# Reading a minibinder interface, mutation by mutation

Target, a DUF3775 domain-containing protein from Caenispirillum salinarum: MRTPLDDGDDGRETPDLVTPLATYAFLIARARHLDAAEQSSEADMELGPLETPREAGVERDATRDELREALDDLTDDQKAEVLAVVWLGRDDYDASSWDDALADAASGRTRRATAYLMETPGLGDLMAEGLASLGVPEEDLEDVE

Starting binder, a 63-residue minibinder: AFARFRAVLEAFLRNPLSGELHRELNEAYRDYLWALRGPRTPEQRRAEKQYRKADRYYFIHAP

Predicted structure:
């Protein structure tokens, strides 16, 4: 809840996020890479003698493992925030209802958040869209290293 | 791909705390999104709205 005594600021700034932007950048990159690898599974029909079918599978498995580990490393508060960001990006909520999205995400069992997020179609794009709705455009994610 | 998404969604709505059906639903939704071309029809928009509500309900309430 915002206090009315903050009237001196341009109050359209990003809510205070508990998950670092560098963490979001890492999650988004891995989720997008995994989605792209799944989309290119037709490359398993490759015919070149220099290609190894196992290289694509190994890279996809490693990306999946990296994403899972990063999600598991989040605190409960961070997991709820990422869920709310995903739901905002999916248009379940809009930016004016961010507090509602966060409360609903926190009411679930965050121990299952990793599996839920891993199963979410388009996870990377949803996180990016959600952050953009909060005033963090994707270009800001490029500079958080 | 939309027809399968709708069929699995209807099954999930009858058993909305089933993890097996939720996984199948997300697989069908992913395939539907992959095949989607052009603007959504009203039926597609309605199904996606139902999907979003049921998906959140599952996360919040599943044991």
């Amino acid at each position: 809840m915002r206090t009315p005594l903050d009237d001196g600021d341009d109050g359209r700034e990003t809510p205070d996020l508990v998950t670092p932007l560098a963490t979001y950048a890492f999650l988004i990159a891995r989720a997008r890479h995994l989605d792209a690898a799944e989309q290119s599974s037709e490359a398993d029909m490759e015919l070149g003698p220099l290609e190894t079918p196992r290289e694509a599978g190994v890279e996809r498995d490693a990306t999946r493992d990296e994403l899972r580990e990063a999600l598991d490393d989040l605190t409960d508060d961070q997991k709820a925030e990422v869920l709310a960001v995903v739901w905002l990006g999916r248009d379940d909520y809009d930016a004016s209802s961010w507090d509602d999205a966060l409360a609903d995400a926190a009411s679930g069992r965050t121990r299952r958040a990793t599996a839920y997020l891993m199963e979410t179609p388009g996870l990377g794009d949803l996180m990016a869209e959600g952050l953009a709705s909060l005033g963090v455009p994707e270009e800001d994610l490029e500079d958080v290293e | 791909a939309f027809a399968r998404f709708r069929a699995v969604l209807e099954a999930f709505l009858r058993n909305p705390l089933s993890g097996e059906l939720h996984r199948e639903l997300n697989e069908a939704y992913r395939d539907y999104l992959w095949a989607l071309r052009g603007p959504r029809t009203p039926e597609q928009r309605r199904a996606e709205k139902q999907y979003r509500k049921a998906d959140r309900y599952y996360f919040i309430h599943a044991p």

The site on the target is largely helical, with hydrophobic residues (L83, W87, Y116, P121) among charged ones (D35, R90, D92, R112, E119). The binder meets it with helix 2, helix 3 and a short tail. All structures and binding effects here are predicted by computer, not measured.

Each candidate is made from and compared with the reference, the best design so far. Mutations always refer to the binder.

## Candidate 1

Q: What happens with R30H in helix 2 and A62E in the tail?

A: The candidate ranks worse. H30 keeps arginine's contact with target P121 and adds a hydrogen bond to target D35. E62 trades a backbone hydrogen bond to target R112 for packing and a salt bridge with it. These contacts look reasonable and do not explain the decline.

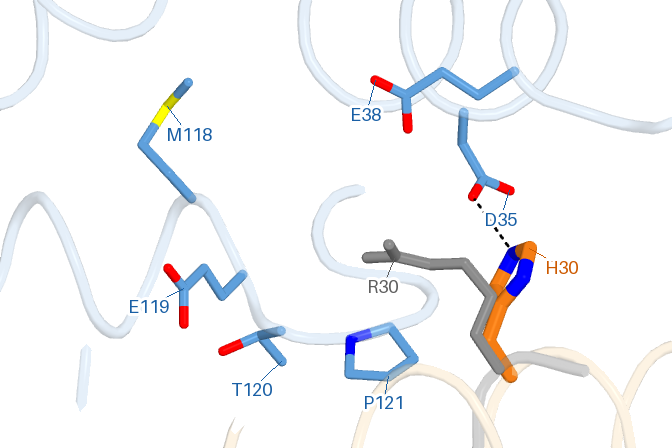
R30H near target D35, E119 and P121, with the old side chain gray, the new one orange and target residues blue. Each close-up shows one of several predicted models, with close polar atoms joined by dashes; the description keeps to bonds found in a majority of the models.

## Candidate 2

Q: How do R56H, F59S and I60Y in helix 3 fare with P63Y in the tail?

A: The modelled interaction gets far weaker, and the binder cannot be placed reliably. In the reference, F59 nestles among target L83, W87, A113 and Y116, while R56 forms a salt bridge with target D92. Small, polar serine probably leaves that pocket empty, and mostly neutral histidine is a poor charge partner, though any of the mutations could contribute.

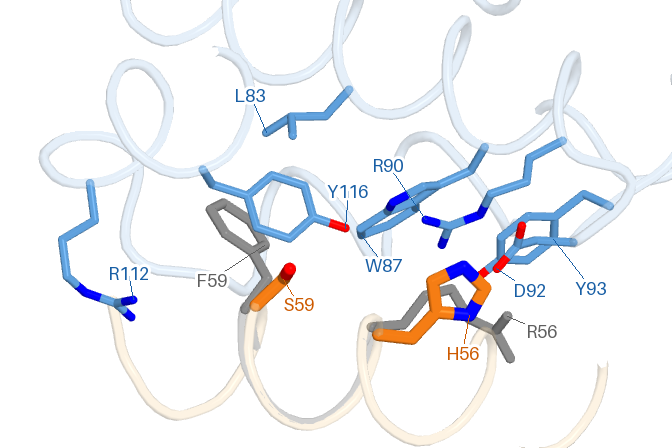
F59S and R56H, overlaid on the earlier design's pose, near target L83, W87, D92 and Y116.

## Candidate 3

Q: What about R56K, F59I and I60Y in helix 3, plus A62V in the tail?

A: This ranks far worse, with no trustworthy binding arrangement. Lysine preserves the charge and isoleucine the hydrophobicity, but both lack the flat groups that lay against target W87. Shape may matter here, although bulky Y60, replacing an isoleucine beside target D104, could also be responsible.

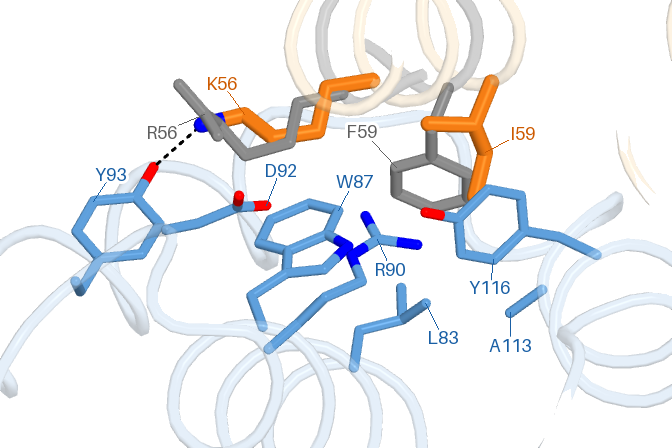
F59I and R56K near target L83, W87, D92 and Y93.

## Candidate 4

Q: What follows from F59W and I60L at the end of helix 3?

A: The candidate is superior by the score and becomes the reference. W59 keeps phenylalanine's packing partners and extends to target R109 and R112. A backbone hydrogen bond to target R112 gives way to hydrogen bonds with the backbone of target D104 and A105. Tryptophan's larger ring and NH donor plausibly suit this pocket, though the mutation is not tested alone. L60 rests against target D104 as isoleucine did, and binder Y58 now meets target Y116.

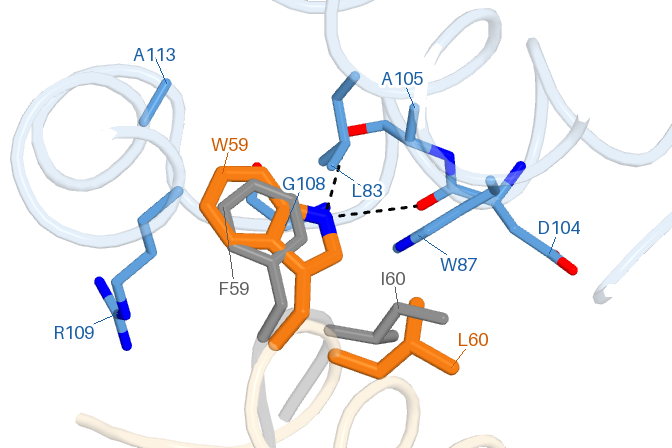
F59W and I60L near target L83, W87, D104, A105 and R109.

## Candidate 5

Q: How does R56T in helix 3 combine with A62R in the tail?

A: The pair is expected to hurt greatly. T56 still touches target W87 and hydrogen-bonds to target R90 and D92, but loses the salt bridge and the contact with target Y93. Binder R52 takes up a bridge to target D92, apparently without compensating. Where alanine only grazed the target, R62 hydrogen-bonds to the backbone of target R109 and R112, yet brings positive charge close to the latter. Either mutation could be costly.

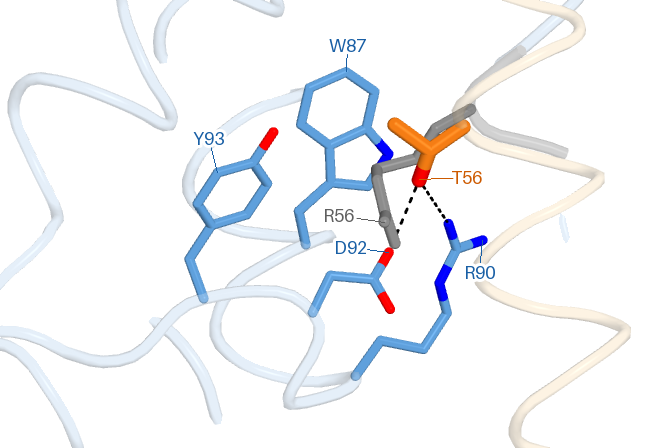
R56T near target W87, R90, D92 and Y93.

## Candidate 6

Q: What is the effect of W34R in helix 2 with A47V in helix 3?

A: The modelled interaction gets stronger, and both mutations carry forward. R34 retains tryptophan's contact with target Q39 and adds a salt bridge to target D35, a reasonable match for an acidic stretch. Neither residue at 47 makes lasting contact with the target, but an indirect contribution from valine remains possible.

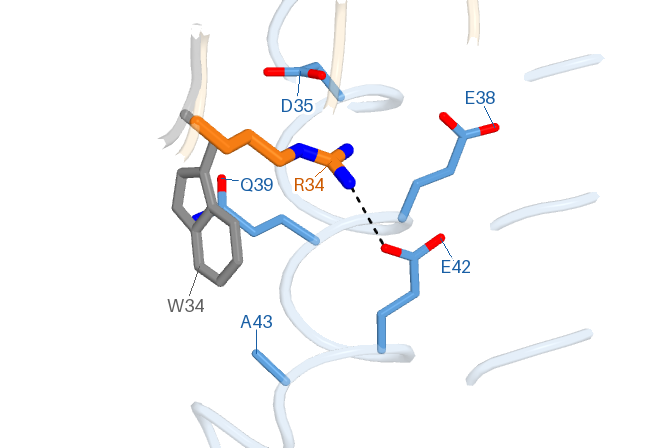
W34R near target D35, E38, Q39 and E42.

## Candidate 7

Q: How do F12L in helix 1, H22Y and Y29A in helix 2, and D55S in helix 3 rank together?

A: They rank better, giving a new reference. S55 replaces aspartate's salt bridge to target R90 with a hydrogen bond and still hydrogen-bonds to target Y116, now through its backbone too. Binder R56 no longer sits close to the like-charged target R90, which may ease repulsion. Y22 lies against target Y116 as histidine did, A29 gives up most of the contact with target P121, and position 12 stays off the interface. The credit cannot be divided.

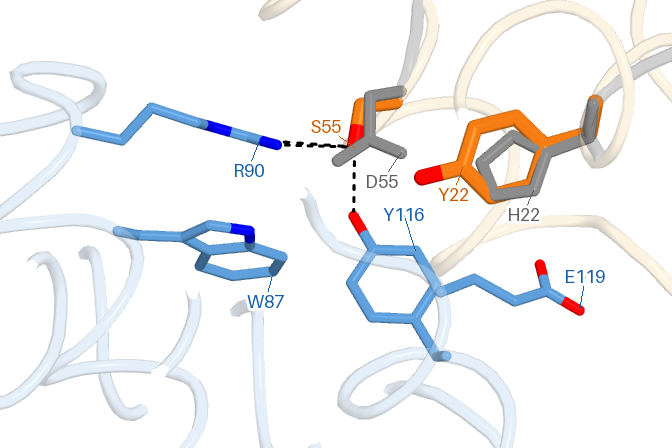
D55S and H22Y near target W87, R90, Y116 and E119.

## Candidate 8

Q: What do L33F and R34D do in helix 2?

A: The ranking is about the same, so the reference stays. F33 settles against target P121, which leucine only brushed. D34 loses the bridge to target D35 but hydrogen-bonds to target Q39. Either these effects offset each other or neither position matters much.

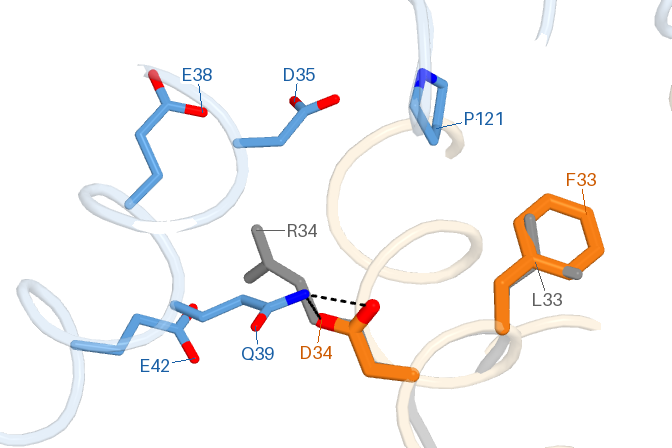
R34D and L33F near target D35, Q39 and P121.

## Candidate 9

Q: What comes of Y22R in helix 2 and R52Q in helix 3?

A: The candidate is far inferior by the score. R22 keeps contact with target Y116 and even gains a salt bridge to target E119. Q52 still touches target R90 but no longer target D92, and binder W59 loses its hydrogen bond to target D104. Giving up the ring at 22 or the long, positive side chain at 52 may outweigh the new bridge.

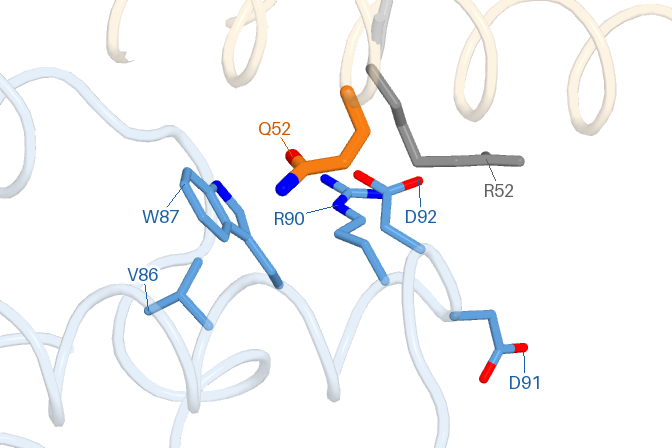
R52Q near target R90, D91 and D92.

## Candidate 10

Q: How does the design respond to Y22K in helix 2, R56M and Y58F in helix 3, and P63L in the tail?

A: Predicted binding weakens sharply. K22 and F58 both lose the tyrosines' contacts with target Y116. M56 preserves the packing against target W87, D92 and Y93 but, being uncharged, cannot form the salt bridge, which passes to binder R52. L63 keeps proline's backbone hydrogen bond to target R112, so the other mutations are likelier causes.

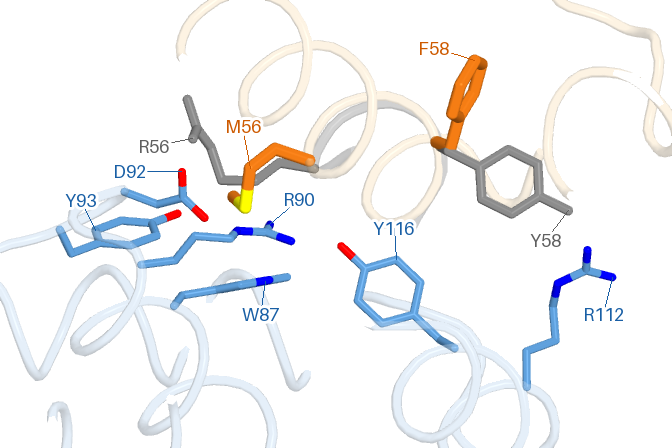
R56M and Y58F near target W87, D92, Y93 and Y116.

## Candidate 11

Q: What happens with R34Y in helix 2 and R56D in helix 3?

A: The candidate ranks far worse, and its position on the target is uncertain. Both mutations remove an arginine that bridged to a target aspartate. Position 34 has already accepted tryptophan and aspartate, so suspicion falls on D56, which would offer negative charge to target D92.

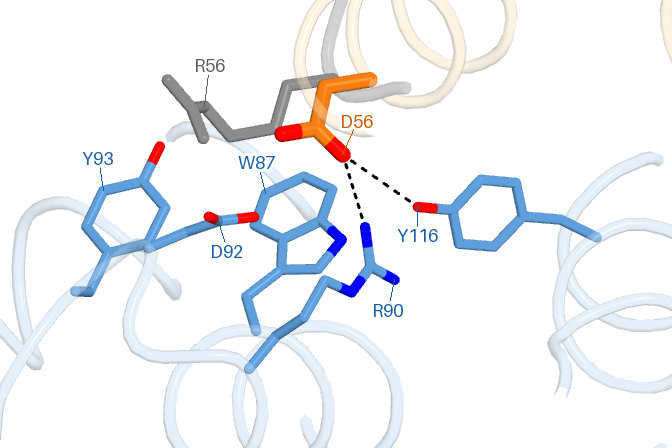
R56D near target W87, R90, D92 and Y93.

## Candidate 12

Q: How does R30H in helix 2 fare alongside P63Y in the tail?

A: A large drop in affinity is predicted. In this reference, R30 bridges to target D35 and hydrogen-bonds to the backbone of target E119; the shorter H30 retains only the contact with target P121. Y63 exchanges a backbone hydrogen bond to target R112 for packing against target R109, R112 and Y116. Both candidates with H30 decline, suggesting a preference for arginine, though each carries a second mutation.

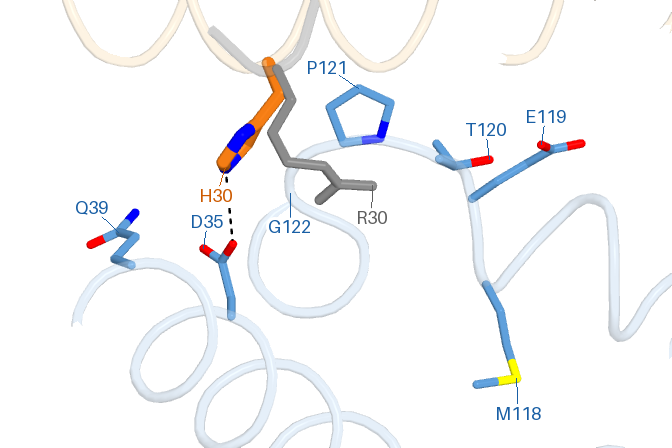
R30H near target D35, E119 and P121.

## Candidate 13

Q: What results from E10R in helix 1, Y22F and A29Y in helix 2, and S55D in helix 3?

A: The modelled interaction becomes much weaker. D55 regains its salt bridge with target R90, and Y29 its contact with target P121. However, binder R56 again approaches target R90, and binder Y51 and Y58 lose their target contacts. F22 still meets target Y116, and position 10 stays off the interface. The result is consistent with compact S55 letting its neighbours fit better, without isolating that effect.

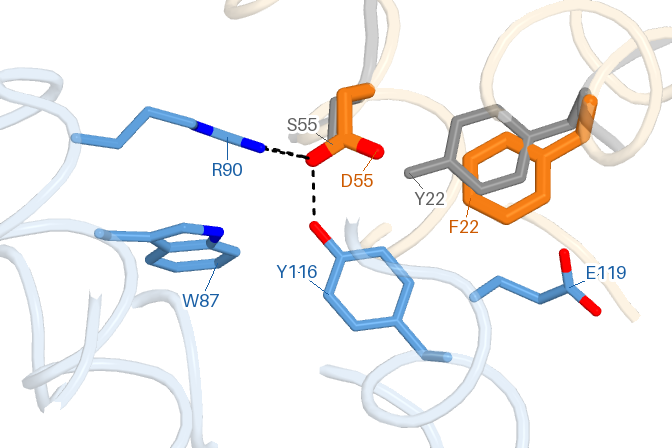
S55D and Y22F near target R90, Y116 and E119.

## Candidate 14

Q: What do R56K and W59F do within helix 3?

A: They are expected to hurt badly. K56 touches target W87 and hydrogen-bonds to target Y93 but misses target D92, so positive charge alone does not preserve the bridge. F59 stays in the pocket but loses contact with target A105, R109 and R112. Lacking a ring NH, it also forfeits the hydrogen bonds to the target backbone.

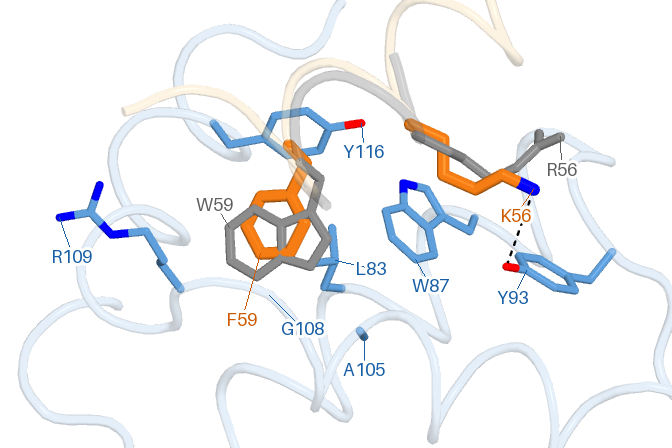
W59F and R56K near target L83, W87, Y93 and A105.

## Candidate 15

Q: How do R34W in helix 2 and L60I in helix 3 compare with the reference?

A: The score is essentially unchanged, and the reference stays. W34 keeps contact with target Q39 without the bridge to target D35. I60 still touches target D104, though binder W59 loses its hydrogen bond there. These reversions suggest that both positions are tolerant, pointing to W59 as the source of candidate 4's gain and casting doubt on R34's share in candidate 6.

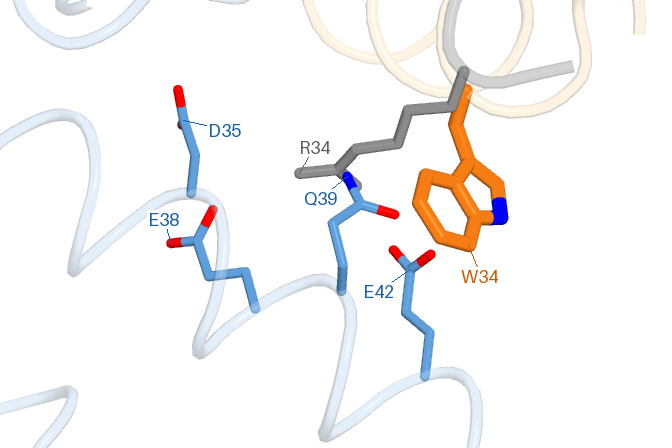
R34W near target D35, E38, Q39 and E42.

## Candidate 16

Q: What is the effect of R56L and W59D in helix 3?

A: The candidate is greatly inferior by the score, with no dependable model of the complex. Leucine cannot bridge to target D92, and aspartate would put a small, charged group where tryptophan lay against target L83 and W87. Burying that charge is probably costly.

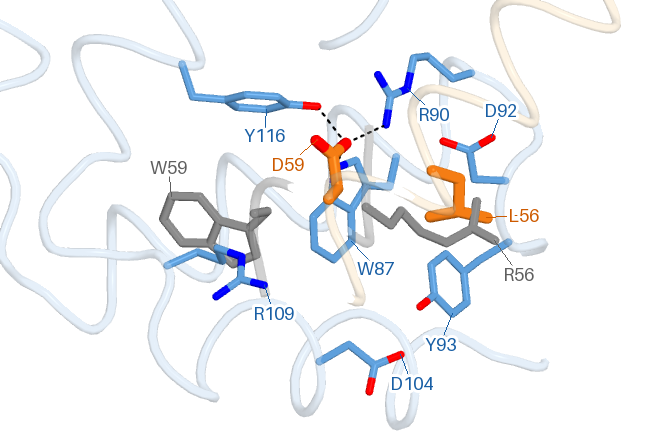
W59D and R56L near target W87, D92, Y93 and Y116.

## Candidate 17

Q: What about R23Y in helix 2 with W59E in helix 3?

A: This ranks far worse, and the binder's placement is unresolved. R23 only skims target E119 in the reference, making W59E the likelier cause. Even with target R109 and R112 nearby, glutamate seems a poor substitute for a large ring.

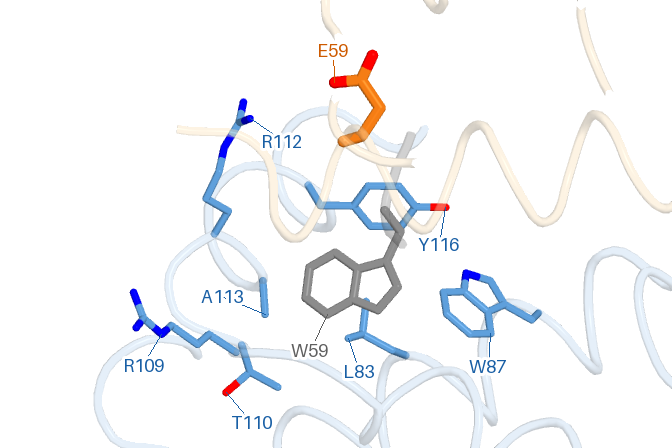
W59E near target L83, W87, R109 and R112.

## The best design

Candidate 7 is the best overall, ranking far better than the start, with a confidently predicted interface. It carries F12L, H22Y, Y29A, W34R, A47V, D55S, F59W and I60L.

Final sequence: AFARFRAVLEALLRNPLSGELYRELNEAARDYLRALRGPRTPEQRRVEKQYRKASRYYWLHAP

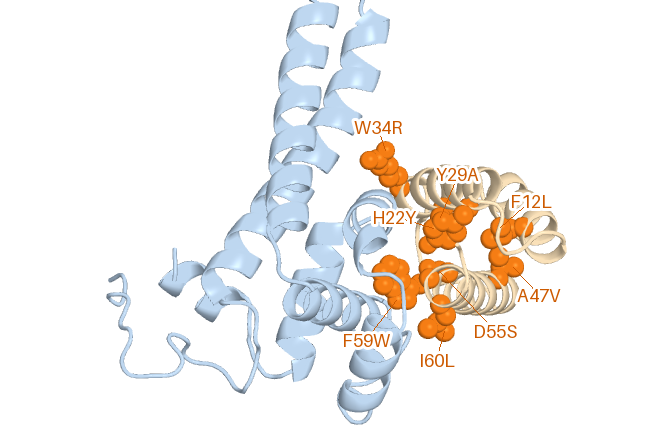
The final complex, with the target pale blue, the binder pale orange and side chains that differ from the start as orange spheres.

## What this target wants

Because every candidate changes several residues, single-position preferences are inferences.

The predictions favor an interface centred on binder helix 3. Position 59 wants a large aromatic, preferably tryptophan, to fill the pocket by target L83, W87 and Y116 and hydrogen-bond to its backbone. Position 56 wants arginine, which lies along target W87 and Y93 while bridging to target D92. Every candidate replacing it ranks far worse.

Around this core, the models favor small, polar S55 by target R90, R52 by target D92, Y22 and Y58 against target Y116, and R30 reaching target D35 and E119. Binder positions 33, 34 and 60 appear more forgiving, within the substitutions tried.

The predictions argue against small or acidic residues at 59, any of the tested replacements at 56, and probably positive charge at 62 beside target R112. They also warn against judging by salt bridges alone, since several candidates gain one and still rank worse.